Client: The target site has a phenylalanine on a helix, right beside a lysine. It belongs to a DUF2441 domain-containing protein from Brevundimonas, possibly just one domain of it, and I have a 64-residue minibinder to start from.

Target: MRTYYHVDRGRSLRAGLALPLKDGLSVFGQAYWFKITANPPRLDDDATRREHSLETLRRERFGNLPGSRMTALFAAATLEEALLFAERIEPRPMVPVPIFEVTSSRAESRDSLWLDFVAPPDRTEAYHEAYWRGETTNHRPAVGPRRDPHFEVVLQLPVQVGAQVASWLP

Starting binder: SENEMTAEDWKRQMAGVAGEDTAELRRLKREGRLTPELRESFRKFFEWLHERFGVDTSEYLPEL

The two are predicted to dock like this:
């Protein structure tokens, strides 16, 4: 079982903590599930619309093969990648952000850059499909710099929190 | 046991979720995009967080 690195931006974890599902959801899932499963769905902001699209597409086209984001904790494969993620936190933290070792029996690496493009709905759907297929972006714009893949590791709960291995402060 | 999520652990984590939603709420207000429908959506979500997890949402509700 491989160790991954989680940036605890909410400063809510402690070493040794076991993170279970609650009502079949992760903390991340608790933040979105209420909204995306309402009838009609409560799609009030861009992040919620994205999560609704991703989970709908997963269920309709991929079934249970890829692990859901609604039952997951997100991590980086290396400490260096976790530190790069911490550097992108907005708004910038005013207190140290801990980074913990984390483990799960199920972990899948996915390219989150697919989720950052602004595009019409049909192209957005194709990008979300590529995310679920585990495809890597190769974004080469005609103008401006190339955008590199942003790998995230999707860890299915339950997750074991290990030691704090770093603290990030800008 | 000491390694298991307690009700206070859940409340702490979901308080973090509330804080992130508050940041989004404030951004929408600054941008003039906080419609009555969005206000009600945020209100319902904060109320659910309080009801389900005991999160203190009294700080956030007046901003709606």
């Amino acid at each position: 079982m491989r160790t991954y690195y989680h940036v605890d931006r909410g400063r809510s974890l402690r070493a040794g903590l076991a993170l279970p599902l609650k009502d079949g959801l992760s903390v991340f899932g608790q933040a979105y599930w209420f909204k995306i499963t309402a009838n009609p769905p409560r799609l009030d902001d861009d992040a919620t619309r994205r999560e609704h699209s991703l989970e709908t597409l997963r269920r309709e086209r991929f079934g249970n093969l890829p692990g859901s984001r609604m039952t997951a904790l997100f991590a980086a494969a290396t400490l260096e990648e976790a530190l790069l993620f911490a550097e992108r936190i907005e708004p910038r933290p005013m207190v140290p952000v801990p980074i913990f070792e984390v483990t799960s029996s199920r972990a899948e690496s996915r390219d989150s850059l697919w989720l950052d493009f602004v595009a019409p709905p049909d192209r957005t759907e194709a990008y979300h499909e590529a995310y679920w297929r585990g495809e890597t972006t190769n974004h080469r714009p005609a103008v401006g710099p190339r955008r590199d893949p942003h790998f995230e590791v999707v860890l299915q709960l339950p997750v074991q929190v290990g030691a704090q291995v770093a603290s990030w402060l800008p | 046991s000491e390694n298991e999520m307690t009700a206070e652990d859940w409340k702490r984590q979901m308080a973090g979720v509330a804080g992130e939603d508050t940041a989004e709420l404030r951004r929408l207000k600054r941008e003039g995009r906080l419609t009555p429908e969005l206000r009600e959506s945020f209100r319902k979500f904060f109320e659910w967080l309080h009801e389900r997890f005991g999160v203190d949402t009294s700080e956030y509700l007046p901003e709606l």

Consultant: That residue is the target's Phe34, which meets the binder's second helix. All structures and binding outcomes here are computed predictions, and none has been measured. Each design is compared with the incumbent, the best so far.

Client: What does D9N do in the binder's first helix?

Consultant: The design is inferior by the score. Asp9 forms a salt bridge with the target's Arg14. Asparagine has a similar shape but no charge, and no reliable pose emerges, suggesting that the charge matters.

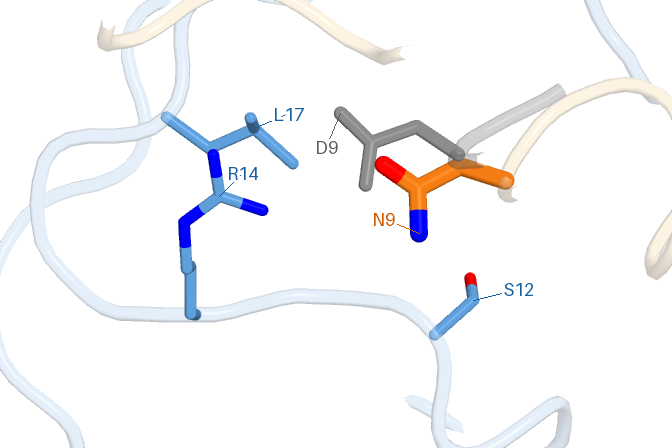
D9N near the target's Ser12, Arg14 and Leu17, with the old side chain gray, the new one orange and target residues blue. Here and below, any dashes link polar atoms that lie close in one sampled model; the description keeps to bonds found in a majority of the models.

Client: What about G16L with W48F?

Consultant: Computed binding goes up sharply, making this the incumbent. In the first helix, Gly16 has no lasting contact, whereas Leu16 rests against the target's Gly10. In the second, Trp48 lies against the target's Gln30 and Phe34, and the smaller Phe48 keeps only Phe34. Leucine adds nonpolar surface and favors a helix more than glycine does, but either replacement could account for the gain.

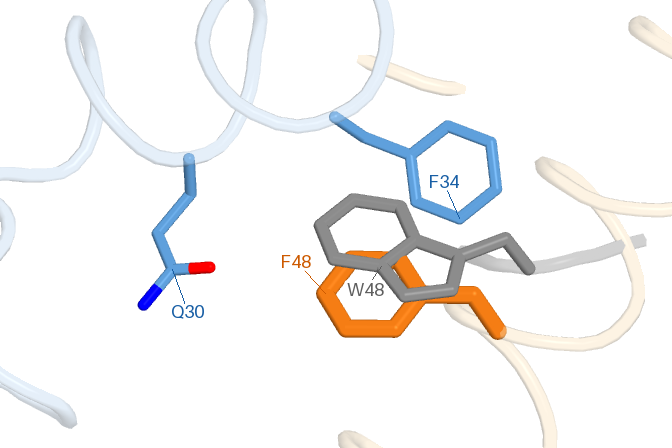
W48F beside the target's Gln30 and Phe34.

Client: And D21G with F53T?

Consultant: The predicted effect is strongly negative. The binder's Asp21 pairs with the target's Lys35 and Arg42, while its Phe53 leans on the target's Lys22 and Gln30. The variant has no dependable pose, and losing either the charge or the ring could be responsible.

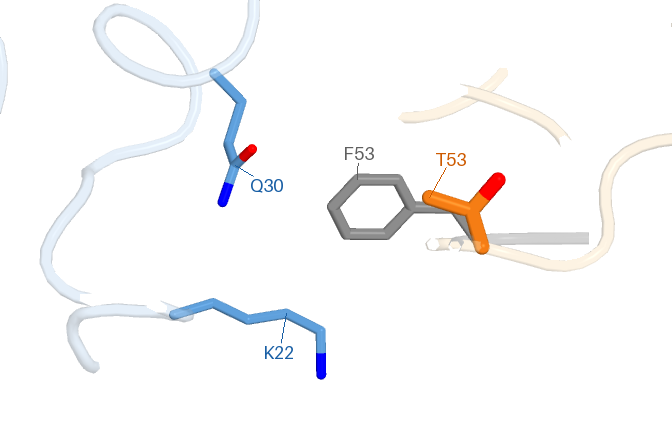
F53T overlaid on the incumbent's pose, with the target's Lys22 and Gln30.

Client: How do Q13E and L16S fare?

Consultant: They underperform badly in silico. Gln13 sits against the target's Ser12 and Val27, and Leu16 covers the target's Gly10. A new charge and a small polar group may suit those surfaces poorly, but the binder's placement becomes too uncertain to tell.

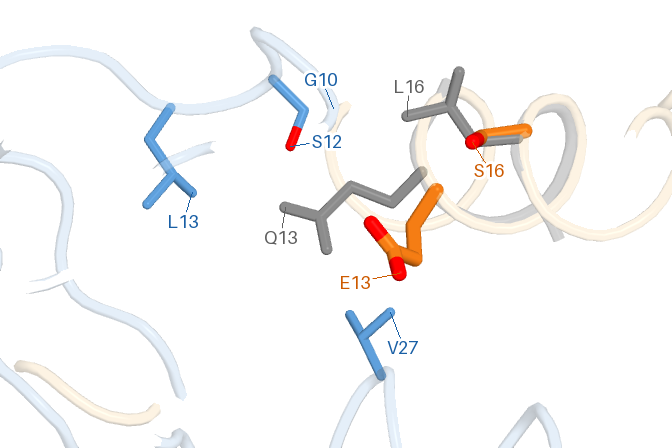
Q13E and L16S overlaid on the incumbent's pose, with the target's Gly10, Ser12, Leu13 and Val27.

Client: Suppose L16S comes with D9V.

Consultant: That is expected to be a much weaker binder. Val9 touches the target's Ser12 instead of pairing with Arg14, and Ser16 loses the target's Gly10. The binder's Met5 also leaves the target's Leu17. New contacts with the target's Ser12 and Ser26 apparently cannot compensate.

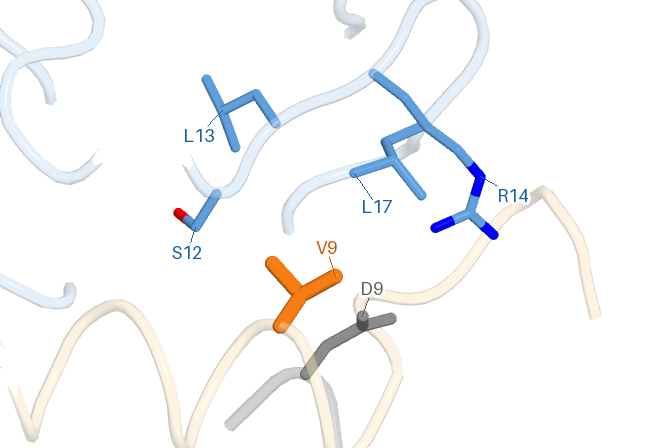
D9V among the target's Ser12, Leu13, Arg14 and Leu17.

Client: What happens with R12H and F45M?

Consultant: Computed binding goes down steeply. In the first helix, Arg12 hydrogen-bonds to the backbone of the target's Arg11, whereas His12 rests on the target's Ser12. In the second, Phe45 presses against the target's Phe34 and Lys35, but Met45 only grazes its surroundings. The binder's Leu38 loses the target's Arg42 too. A flexible chain may substitute poorly for a flat ring, though neither replacement is isolated.

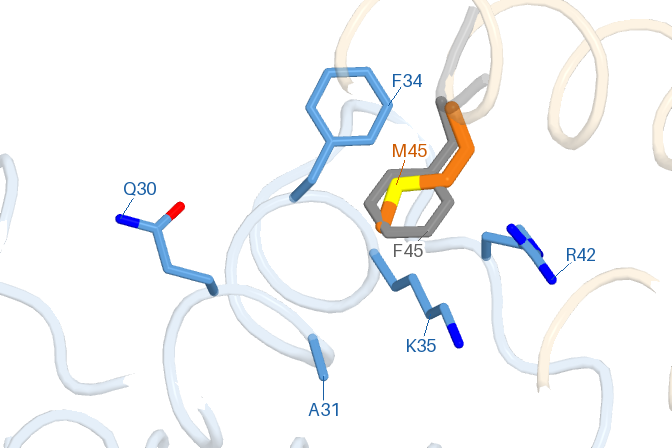
F45M with the target's Gln30, Ala31, Phe34, Lys35 and Arg42.

Client: And M14E alone?

Consultant: It is far inferior by the score. Met14, in the first helix, nestles against the target's Val27 and Gln30. With glutamate there is no credible pose, plausibly because burying a charge beside valine is costly.

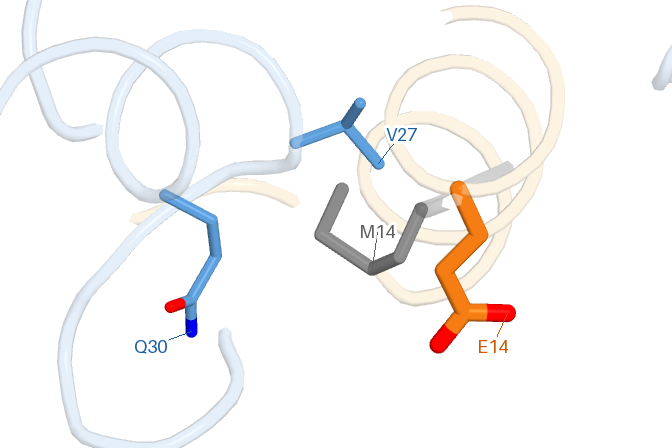
M14E overlaid on the incumbent's pose, with the target's Val27 and Gln30.

Client: What does D9K give?

Consultant: A large negative predicted effect. Lys9 lies against the target's Leu17, the bridge to Arg14 disappears, and the binder's Met14 loses the target's Val27. Asparagine, valine and lysine all lack the negative charge, which points to that bridge as the common loss.

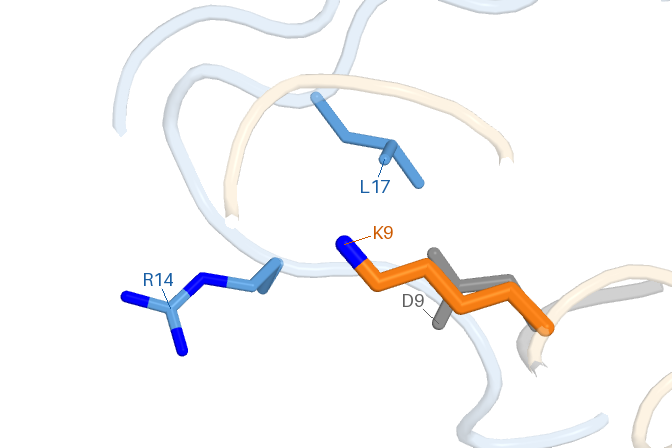
D9K near the target's Arg14 and Leu17.

Client: How about F42W in the second helix?

Consultant: It underperforms by a wide margin in silico. The binder's Phe42 lies against the target's Arg42, a natural partner for an aromatic ring. Tryptophan yields no trustworthy pose, perhaps because it is too bulky.

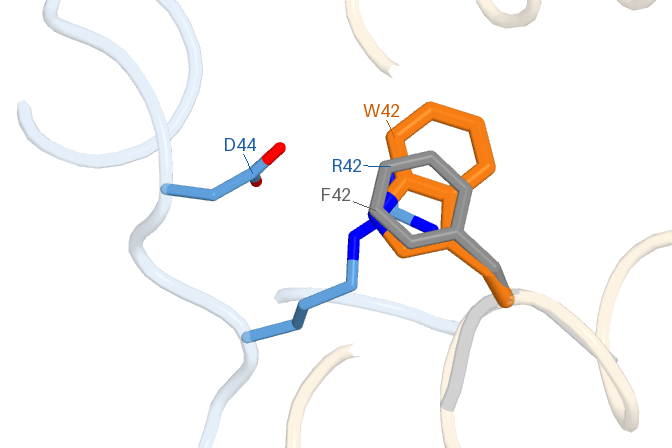
F42W overlaid on the incumbent's pose, with the target's Arg42 and Asp44.

Client: And F42A?

Consultant: Again, computed binding goes down a long way. Alanine removes the ring that meets the target's Arg42, and the pose is uncertain. With both larger and smaller side chains faring poorly, this position seems to need a close fit.

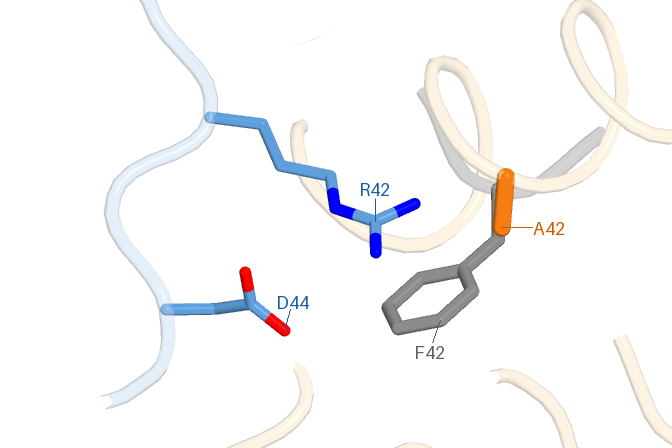
F42A overlaid on the incumbent's pose, with the target's Arg42 and Asp44.

Client: What about M5Y with W10K?

Consultant: This is expected to be a far weaker binder. Met5, in the binder's opening loop, fits against the target's Leu17, Leu19 and Pro20. Trp10, in the first helix, covers the target's Lys22 and Val27. No convincing pose remains. Tyrosine may crowd the nonpolar patch, or lysine may be repelled by Lys22.

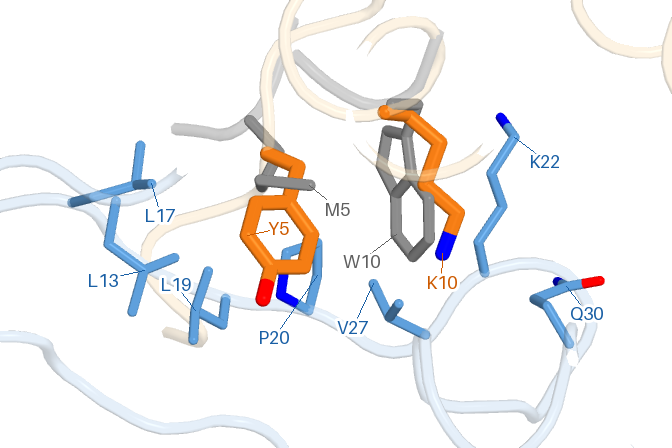
M5Y and W10K overlaid on the incumbent's pose, with target residues including Leu17, Leu19, Pro20, Lys22 and Val27.

Client: What does A7D do?

Consultant: It outperforms the incumbent in silico and takes its place. Ala7, early in the first helix, has no persistent partner, while Asp7 forms a salt bridge with the target's Lys22. That pairing probably explains the gain, even though the binder's Met14 slips off the target's Val27.

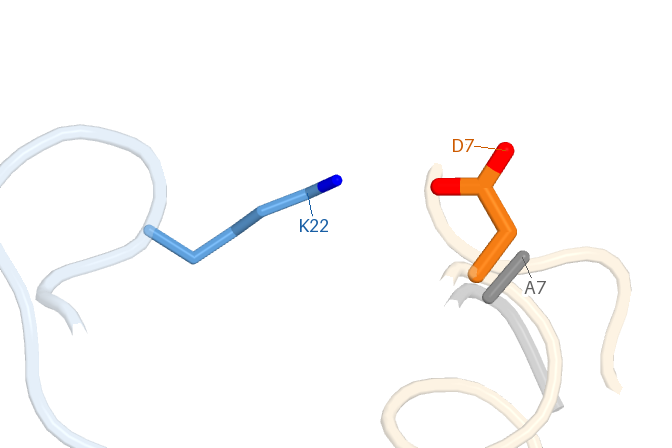
A7D beside the target's Lys22.

Client: And S1R with R33G?

Consultant: The predicted effect is negative. Neither serine nor arginine at the binder's tip holds on to the target. Arg33, in the loop between the binder's helices, only brushes the target's Asp44, and glycine loses even that. Such small contact changes leave the result largely unexplained.

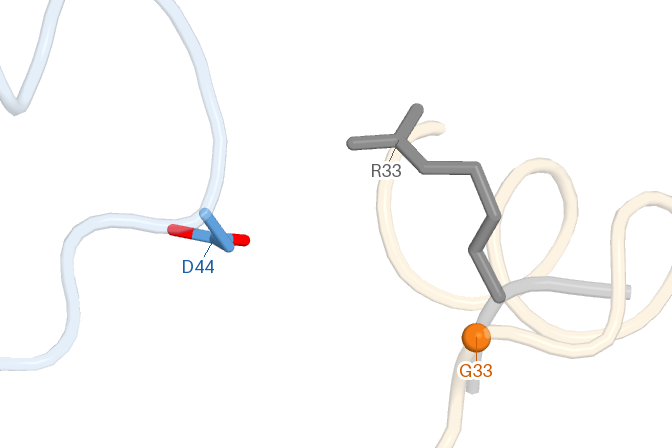
R33G near the target's Asp44.

Client: How does M5L with R33P compare?

Consultant: By the score, it is greatly inferior. Leu5 keeps neither Met5's contacts with the target's Leu17, Leu19 and Pro20 nor its backbone hydrogen bond with the target's Ala18. Pro33 has no steady partner, and the binder shifts position. Leucine's branching may fit poorly, or proline may distort the loop.

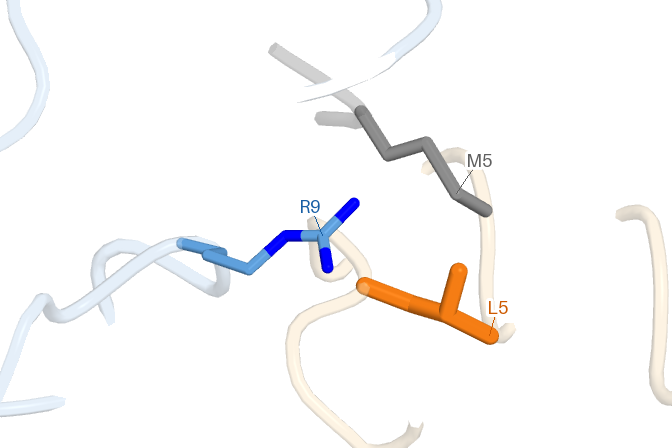
M5L near the target's Arg9, with the old binder overlaid on the new pose.

Client: What about E24H with L28K?

Consultant: This is expected to be a stronger binder, and it becomes the incumbent. Both positions are in the first helix. Glu24 sits against the target's Asp45, acid against acid, and His24 keeps the contact without that repulsion. Leu28 has no regular partner, whereas Lys28 lies along the target's Asp44 and hydrogen-bonds to its backbone. The binder's Met14 also regains the target's Val27. Both replacements seem suited to this acidic loop, so the credit stays with the pair.

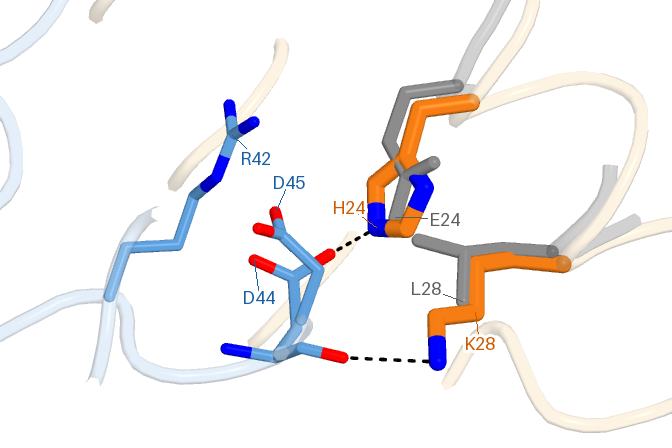
E24H and L28K with the target's Arg42, Asp44 and Asp45.

Client: And E4V with G19R?

Consultant: Computed binding is essentially unchanged, so the incumbent stays. Glu4, in the opening loop, skims the target's Arg14, Leu17 and Ala18, while Val4 settles on the target's Pro20. The binder's position 19 engages nothing steadily as either glycine or arginine.

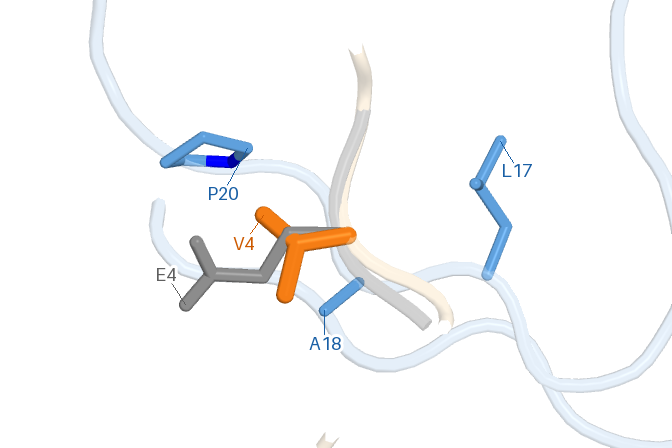
E4V with the target's Leu17, Ala18 and Pro20.

Client: What if E4V comes with R52T?

Consultant: The predicted effect is about neutral. Val4 meets the target's Ala18 and Pro20. Arg52, in the second helix, pairs with the target's Asp23 but also sits near its positive Lys22. Threonine gives up both attraction and repulsion, which may cancel. The binder's Asp7 loses its salt bridge too, while its Asn3 gains contacts with the target's Arg14 and Leu17.

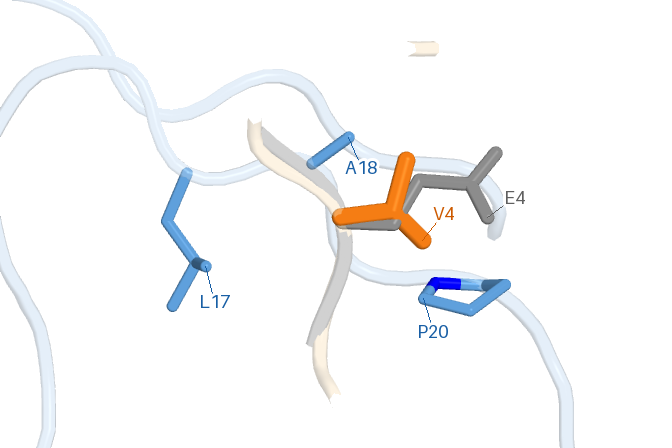
E4V, from the design with R52T, near the target's Leu17, Ala18 and Pro20.

Client: And E4V by itself?

Consultant: It performs on a par in silico. Val4 again reaches the target's Pro20, and the binder's Trp10 picks up the target's Gln30. Extra contacts evidently need not improve a prediction.

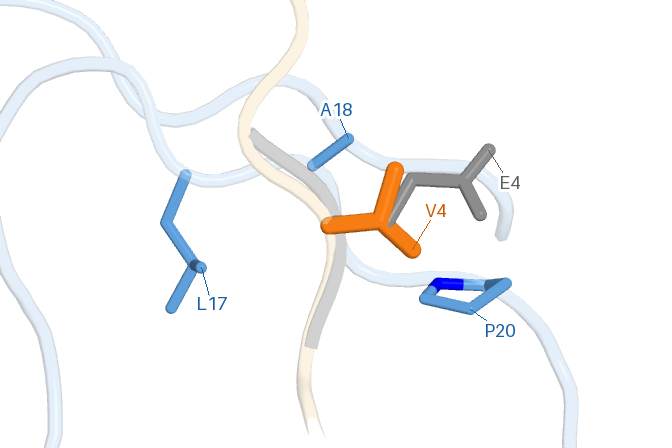
E4V alone, beside the target's Leu17, Ala18 and Pro20.

Client: What about E4V with T57V?

Consultant: They are roughly level with the incumbent by the score. Val4 touches the target's Ala18 and Pro20, and the binder's Asn3 gains contacts, but position 57, in the binder's tail, has no stable partner either way.

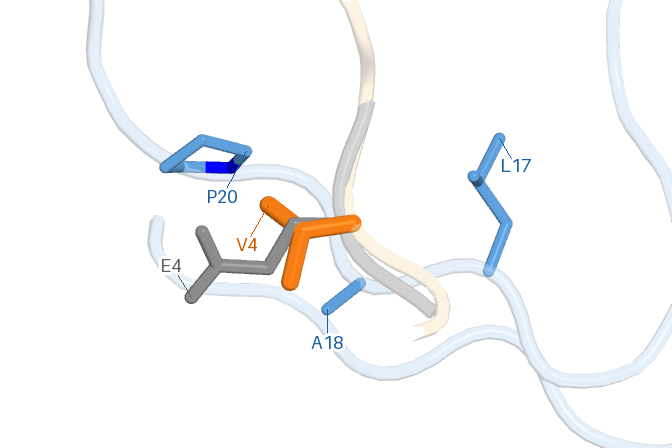
E4V, from the design with T57V, near the target's Leu17, Ala18 and Pro20.

Client: Which design comes out best?

Consultant: The one carrying A7D, G16L, E24H, L28K and W48F. It is far superior to the start by the score, and its predicted interface is confident.

Final binder: SENEMTDEDWKRQMALVAGEDTAHLRRKKREGRLTPELRESFRKFFEFLHERFGVDTSEYLPEL

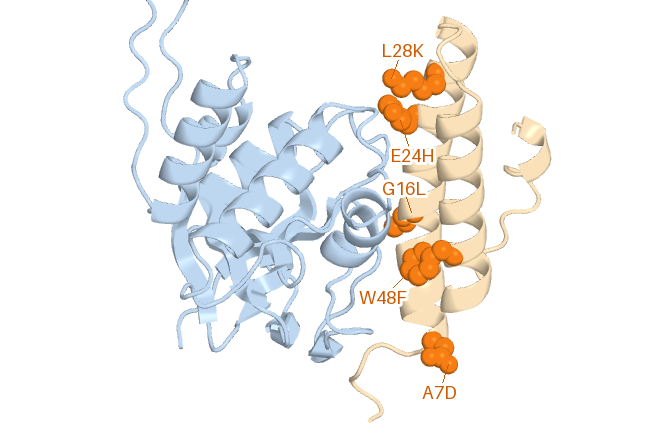
The final complex, with the target pale blue, the binder pale orange and side chains that differ from the start as orange spheres.

Client: So what does this target want from a binder?

Consultant: The predictions favor nonpolar contacts bordered by matched charges. Single replacements support Met14 against the target's Val27 and Gln30, Phe42 against its Arg42, and aspartates at binder positions 7 and 9 facing its Lys22 and Arg14.

Combined replacements give less certain support for Phe45 and Phe48 around the target's Phe34, Met5 on its Leu17, Leu19 and Pro20, Trp10 and Phe53 by its Lys22, Gln13 by its Ser12, and Leu16 over its Gly10. They also favor Asp21 facing the target's Lys35 and Arg42, and His24 with Lys28 along its acidic loop.

On the binder, the predictions argue against removing the charge at 9, putting an acid at 14 or resizing the ring at 42, while valine at 4 makes little difference.